# Side-chain swaps in a helical minibinder against MazF

The site on the bacterial toxin MazF mixes nonpolar side chains with charged groups and exposed backbone. A binder must cover the greasy surface while compensating any polar group it removes from water. All structures and outcomes here are model predictions rather than experimental results.

Target sequence: MSSPERGEVWLVDLGYVAKVRPCLVISIPALNQDRALATLIPHTTSLRGSRFEVQIKIKFLREGAFDVQNVITIPHTKLLRKLGSLTSEANGRS

Starting 66-residue minibinder: MSISEADYYRAIAMLAVYMKQMSKKEQRKLLRRLKKHDPKDPEIIKKKYKEEGDKDSVKLVEEVLA

Each step applies one or more swaps to the parent, the best binder design so far.

## Step 1: S4E and M14F

With S4E and M14F, predicted binding goes down sharply. Binder Ser4 only grazes target Leu86, whereas Met14, in the binder's first helix, rests against target Arg51, Phe52, Val54 and Val68. The variant cannot be placed reliably. A rigid ring may fit poorly where flexible methionine sits, although either swap could be responsible.

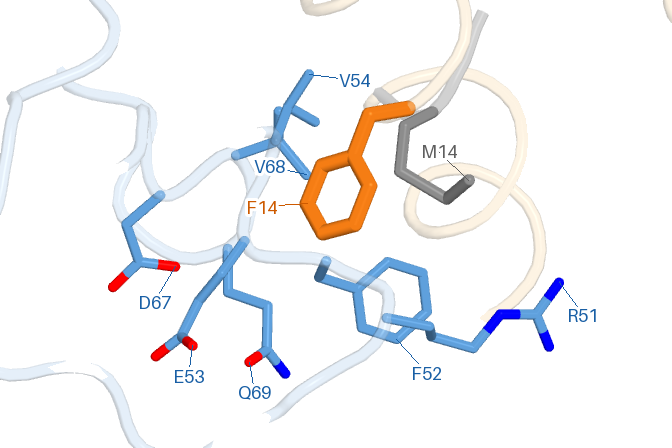
M14F overlaid on the parent's pose, with the old side chain gray, the new one orange and target residues, including Phe52, Val54 and Val68, blue. Only one of the repeated predictions is pictured each time, with dashes for its possible hydrogen bonds; the text goes by what most predictions agree on, which may be fewer bonds.

## Step 2: D41Y

For modelled binding, D41Y is strongly detrimental. Asp41, in the binder's third helix, lies against target Arg6, and with tyrosine no dependable binding mode emerges. Losing a negative charge beside the arginine is a plausible cause.

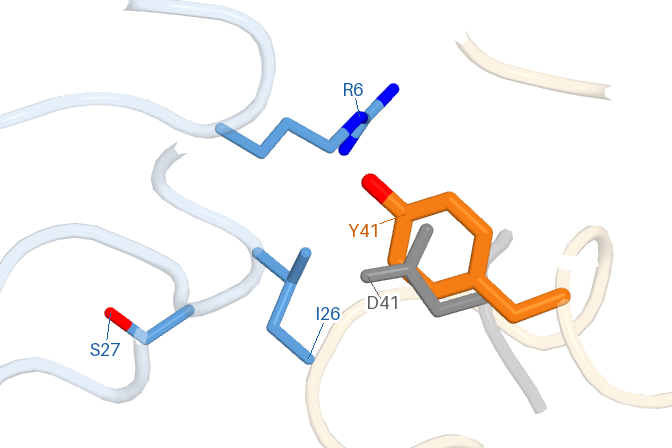
D41Y with target Arg6, Ile26 and Ser27.

## Step 3: I3K

Consider I3K: relative to the parent, predicted affinity is lowered. Binder Ile3, in the N-terminal loop, contacts target Leu24 and Leu86 and shares a backbone hydrogen bond with target Ser85. Lysine leaves the pose uncertain, probably because its charge suits those leucines poorly. The starting design remains the parent.

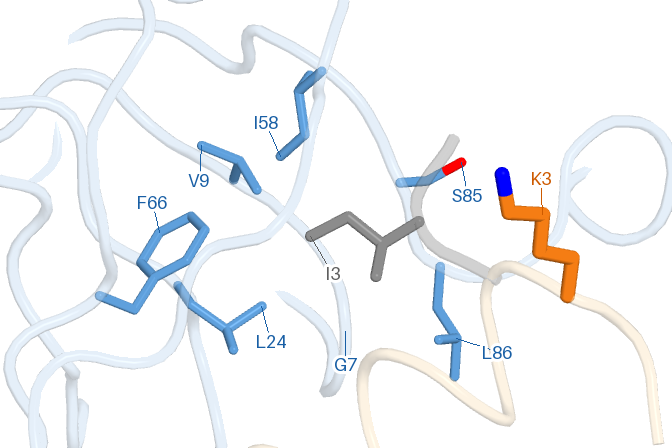
I3K overlaid on the parent's pose, near target Leu24, Ser85 and Leu86.

## Step 4: M1Q and H37A

If M1Q and H37A are made, the binder is expected to bind better. Its Gln1 settles against target Phe60, which methionine only brushes. In the second helix, Ala37 contacts target Ser27, whereas histidine meets target Ile28. Binder Tyr8 also gains a hydrogen bond to target Arg6. The gain may reflect closer seating, but belongs to the pair, and both swaps carry forward.

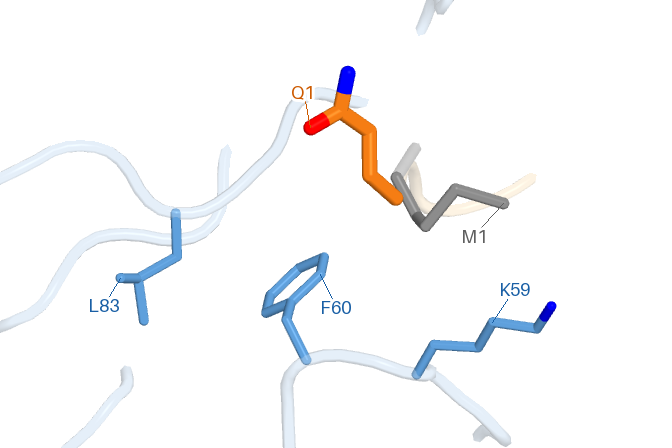
M1Q with target Lys59, Phe60 and Leu83.

## Step 5: A11I and R33E

Computed affinity increases following A11I and R33E. Binder Ala11, in the first helix, scarcely reaches the target, while isoleucine engages target Leu24, Ile41, Val54, Ile56 and Phe66. Binder position 33 keeps its backbone hydrogen bond to target Ser27 but leaves target Thr73, and some contacts with target Ile26 and Arg6 lapse elsewhere. Filling a hydrophobic pocket plausibly helps, though the swaps are not separated. Both are kept.

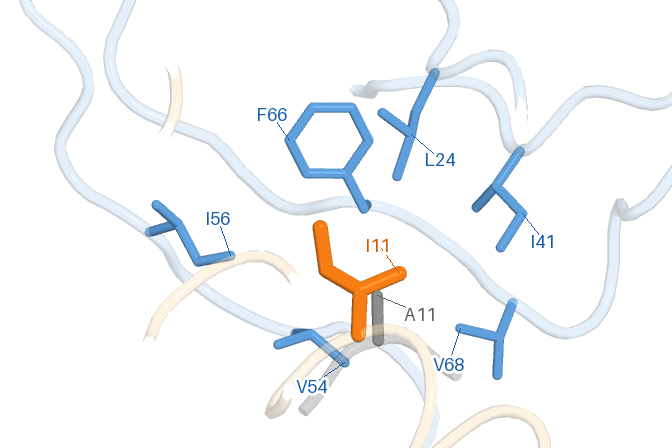
A11I with target Leu24, Ile41, Val54, Ile56, Phe66 and Val68.

## Step 6: Y8I and D41R

The Y8I and D41R swaps severely compromise predicted affinity. In the parent, first-helix Tyr8 hydrogen-bonds to target Arg6 and covers target Gly7, Leu24 and Leu86, while binder Asp41 now forms a salt bridge with that arginine. The variant has no trustworthy pose. Isoleucine cannot supply the hydrogen bond and arginine brings a like charge, so either could do harm.

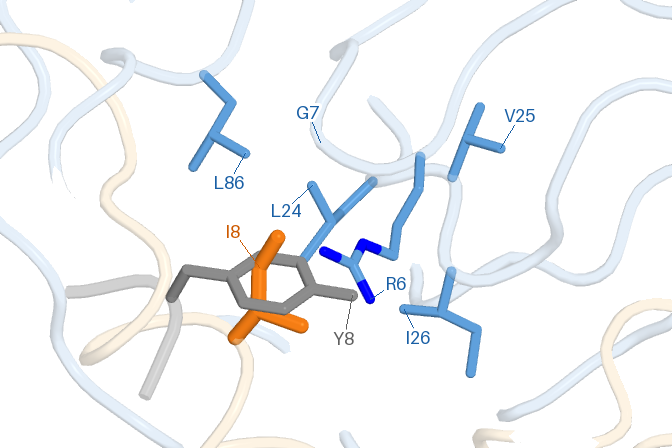
Y8I with target Arg6, Gly7, Leu24, Ile26 and Leu86.

## Step 7: I11L

With I11L, modelled binding goes down steeply. Leucine retains target Ile41, Val54 and Phe66 but loses target Leu24 and Ile56. The pose shifts, and binder Gln1 moves from target Phe60 to target Lys57, Ile58 and Lys59. Because leucine and isoleucine are isomers, the pocket appears to select for branching pattern as well as hydrophobicity.

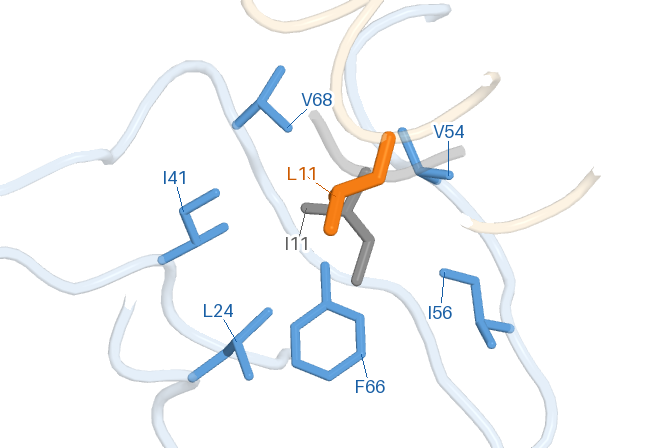
I11L with target Leu24, Ile41, Val54, Ile56 and Phe66.

## Step 8: I11Y and V17K

As far as predicted binding goes, I11Y with V17K is highly detrimental. The parent's Ile11 fills the pocket and its Val17 leans on target Phe52, but the variant finds no clear placement. Tyrosine may be too large for the pocket, and lysine may be a poorer partner for the ring.

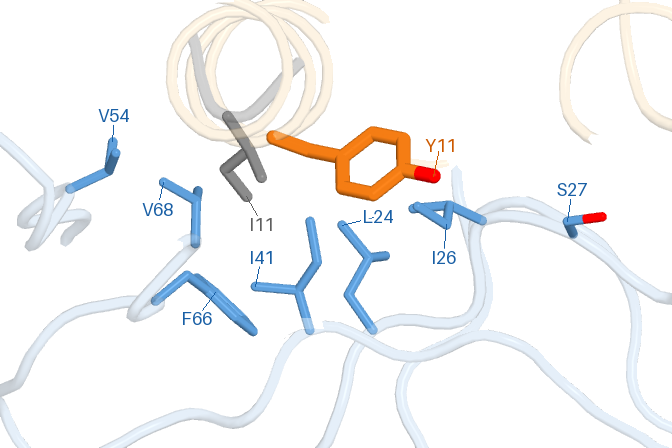
I11Y overlaid on the parent's pose, near target Leu24, Ile41, Val54 and Phe66.

## Step 9: S2E and L34F

Consider S2E with L34F: computed affinity is greatly lowered. Binder position 2 still touches target Thr87, binder position 34 still touches target Ile26, and binder Ala37 adds a contact with target Ile28. These contacts do not explain the loss.

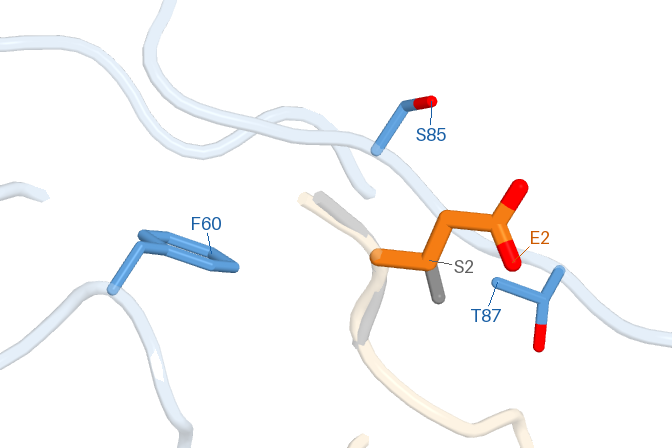
S2E with target Phe60, Ser85 and Thr87.

## Step 10: D38V

If D38V is made, the binder is predicted to bind much worse. Its Asp38, in the loop after the second helix, forms a salt bridge with target Arg6. Valine cannot pair with that charge, which may be why the complex becomes ill-defined.

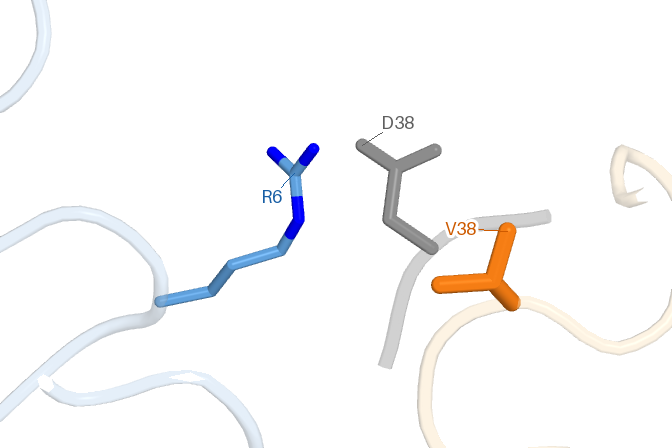
D38V overlaid on the parent's pose, beside target Arg6.

## Step 11: S2K and Y8F

Expected affinity decreases markedly following S2K and Y8F. Binder Lys2 keeps serine's contact with target Thr87. Binder Phe8, lacking the hydroxyl, loses the hydrogen bond to target Arg6 and trades target Gly7 and Leu86 for Ile26. Backbone hydrogen bonds from binder Gln1 and Ile3 to target Ser85 also disappear. These polar losses probably matter, but cannot all be assigned to one swap.

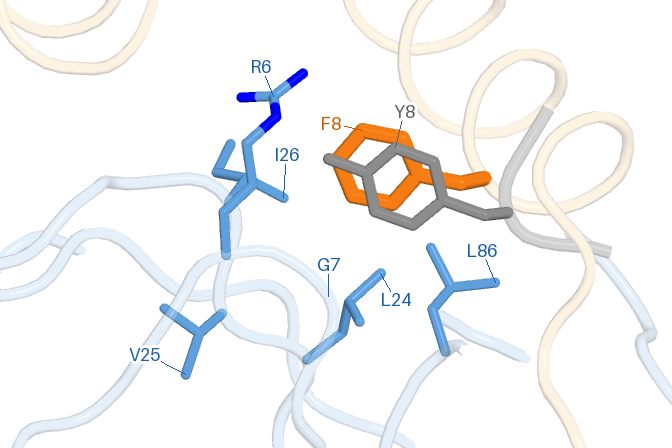
Y8F with target Arg6, Gly7, Leu24, Ile26 and Leu86.

## Step 12: D38A

The D38A swap badly compromises modelled affinity. The carboxylate that pairs with target Arg6 is again removed, and again no reliable pose results. Since small alanine fails like branched valine, the missing acid is a likelier cause than crowding.

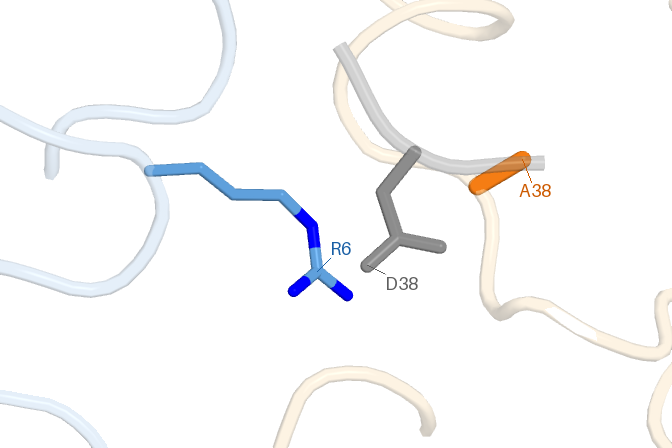
D38A overlaid on the parent's pose, beside target Arg6.

## Step 13: M14Q

With M14Q, predicted binding goes up. Glutamine preserves methionine's contacts with target Phe52, Val54 and Val68 and adds a hydrogen bond to the backbone of target Arg51. Binder Glu33 also gains a hydrogen bond to target Ser27. A flexible side chain of similar length with a polar tip seems to suit this mixed surface. The swap is retained.

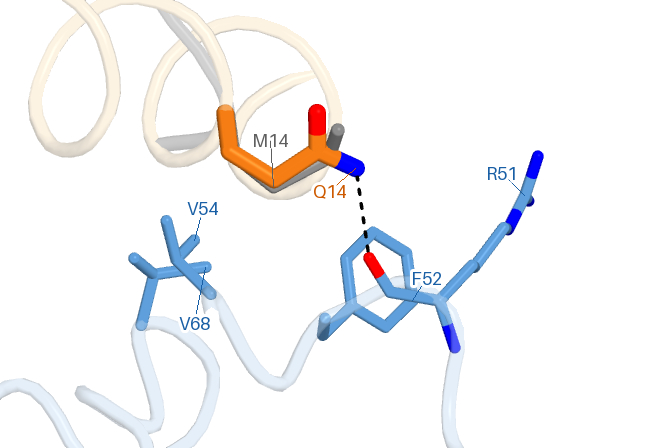
M14Q with target Arg51, Phe52, Val54 and Val68.

## Step 14: Q1L and A37D

For computed binding, Q1L with A37D is very detrimental. The parent's Gln1 contacts target Phe60 and bonds to target Ser85 through the backbone, while its Ala37 sits against target Arg6 and Ser27. The variant's placement is unresolved. Aspartate may crowd the site despite the nearby positive charge, or leucine may unsettle the terminus.

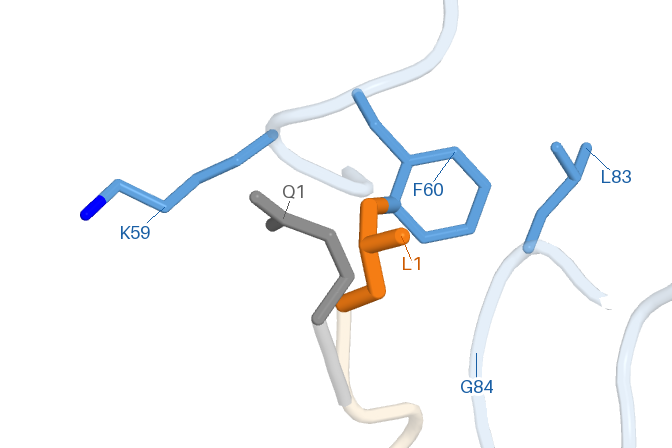
Q1L with target Lys59, Phe60, Leu83 and Gly84.

## Step 15: Y9H and K48R

Consider Y9H with K48R: predicted affinity is raised. Neither binder position, in the first and third helices respectively, touches the target consistently before or after, so the contacts offer no explanation. Both swaps enter the parent.

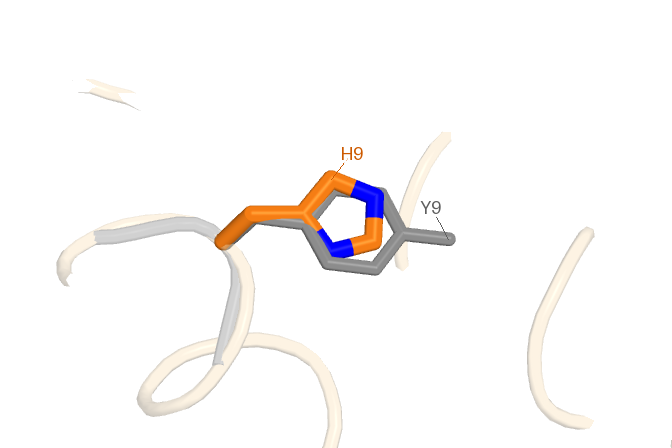
Y9H, with no target residue near enough to be drawn.

## Step 16: Y18D

If Y18D is made, the binder is expected to bind far worse. Its first-helix Tyr18 spans target Phe52, Val68 and Gln69, and aspartate no longer reaches the glutamine. Binder Glu5, Ile11 and Leu15 also lose target Ser88, Ile41 and Val71, respectively. A short acid in place of the ring appears to loosen the helix's fit along its length.

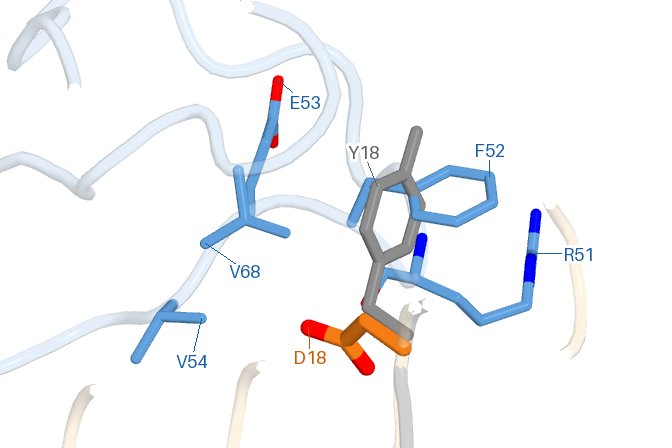
Y18D with the parent overlaid on the new pose, near target Phe52, Val54 and Val68.

## The resulting design

The best design comes from step 15 and carries M1Q, Y9H, A11I, M14Q, R33E, H37A and K48R. Its predicted binding is far better than that of the starting design, and its interface is modelled with confidence.

Final sequence: QSISEADYHRIIAQLAVYMKQMSKKEQRKLLRELKKADPKDPEIIKKRYKEEGDKDSVKLVEEVLA

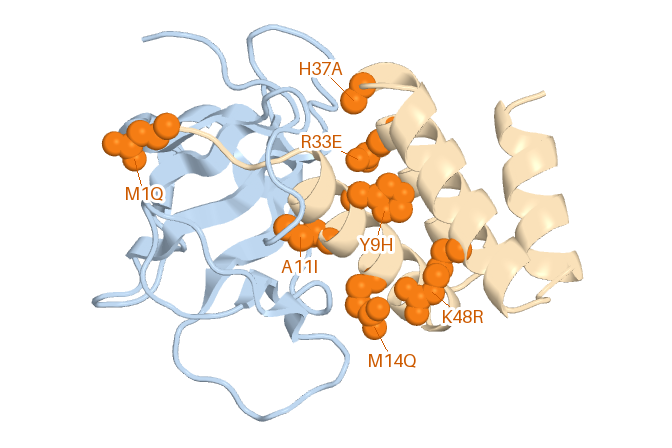
The whole final complex, with the target pale blue, the binder pale orange and side chains that differ from the start as orange spheres.

## What MazF wants from a binder

The predictions favor a first helix that fits the nonpolar surface closely. On the binder, this means isoleucine at position 11 for the pocket, glutamine at 14 to reach the backbone of target Arg51, and tyrosine at 18 against target Phe52 and Val68. Around target Arg6, they favor the binder's Asp38, Asp41 and, on evidence from paired swaps only, Tyr8 and a small Ala37. At the N-terminus, they favor nonpolar binder Ile3 and intact backbone pairing with target Ser85.

The predictions argue against removing either acid beside target Arg6, putting lysine at binder position 3 or aspartate at 18, and reshaping the side chain at 11, even to leucine.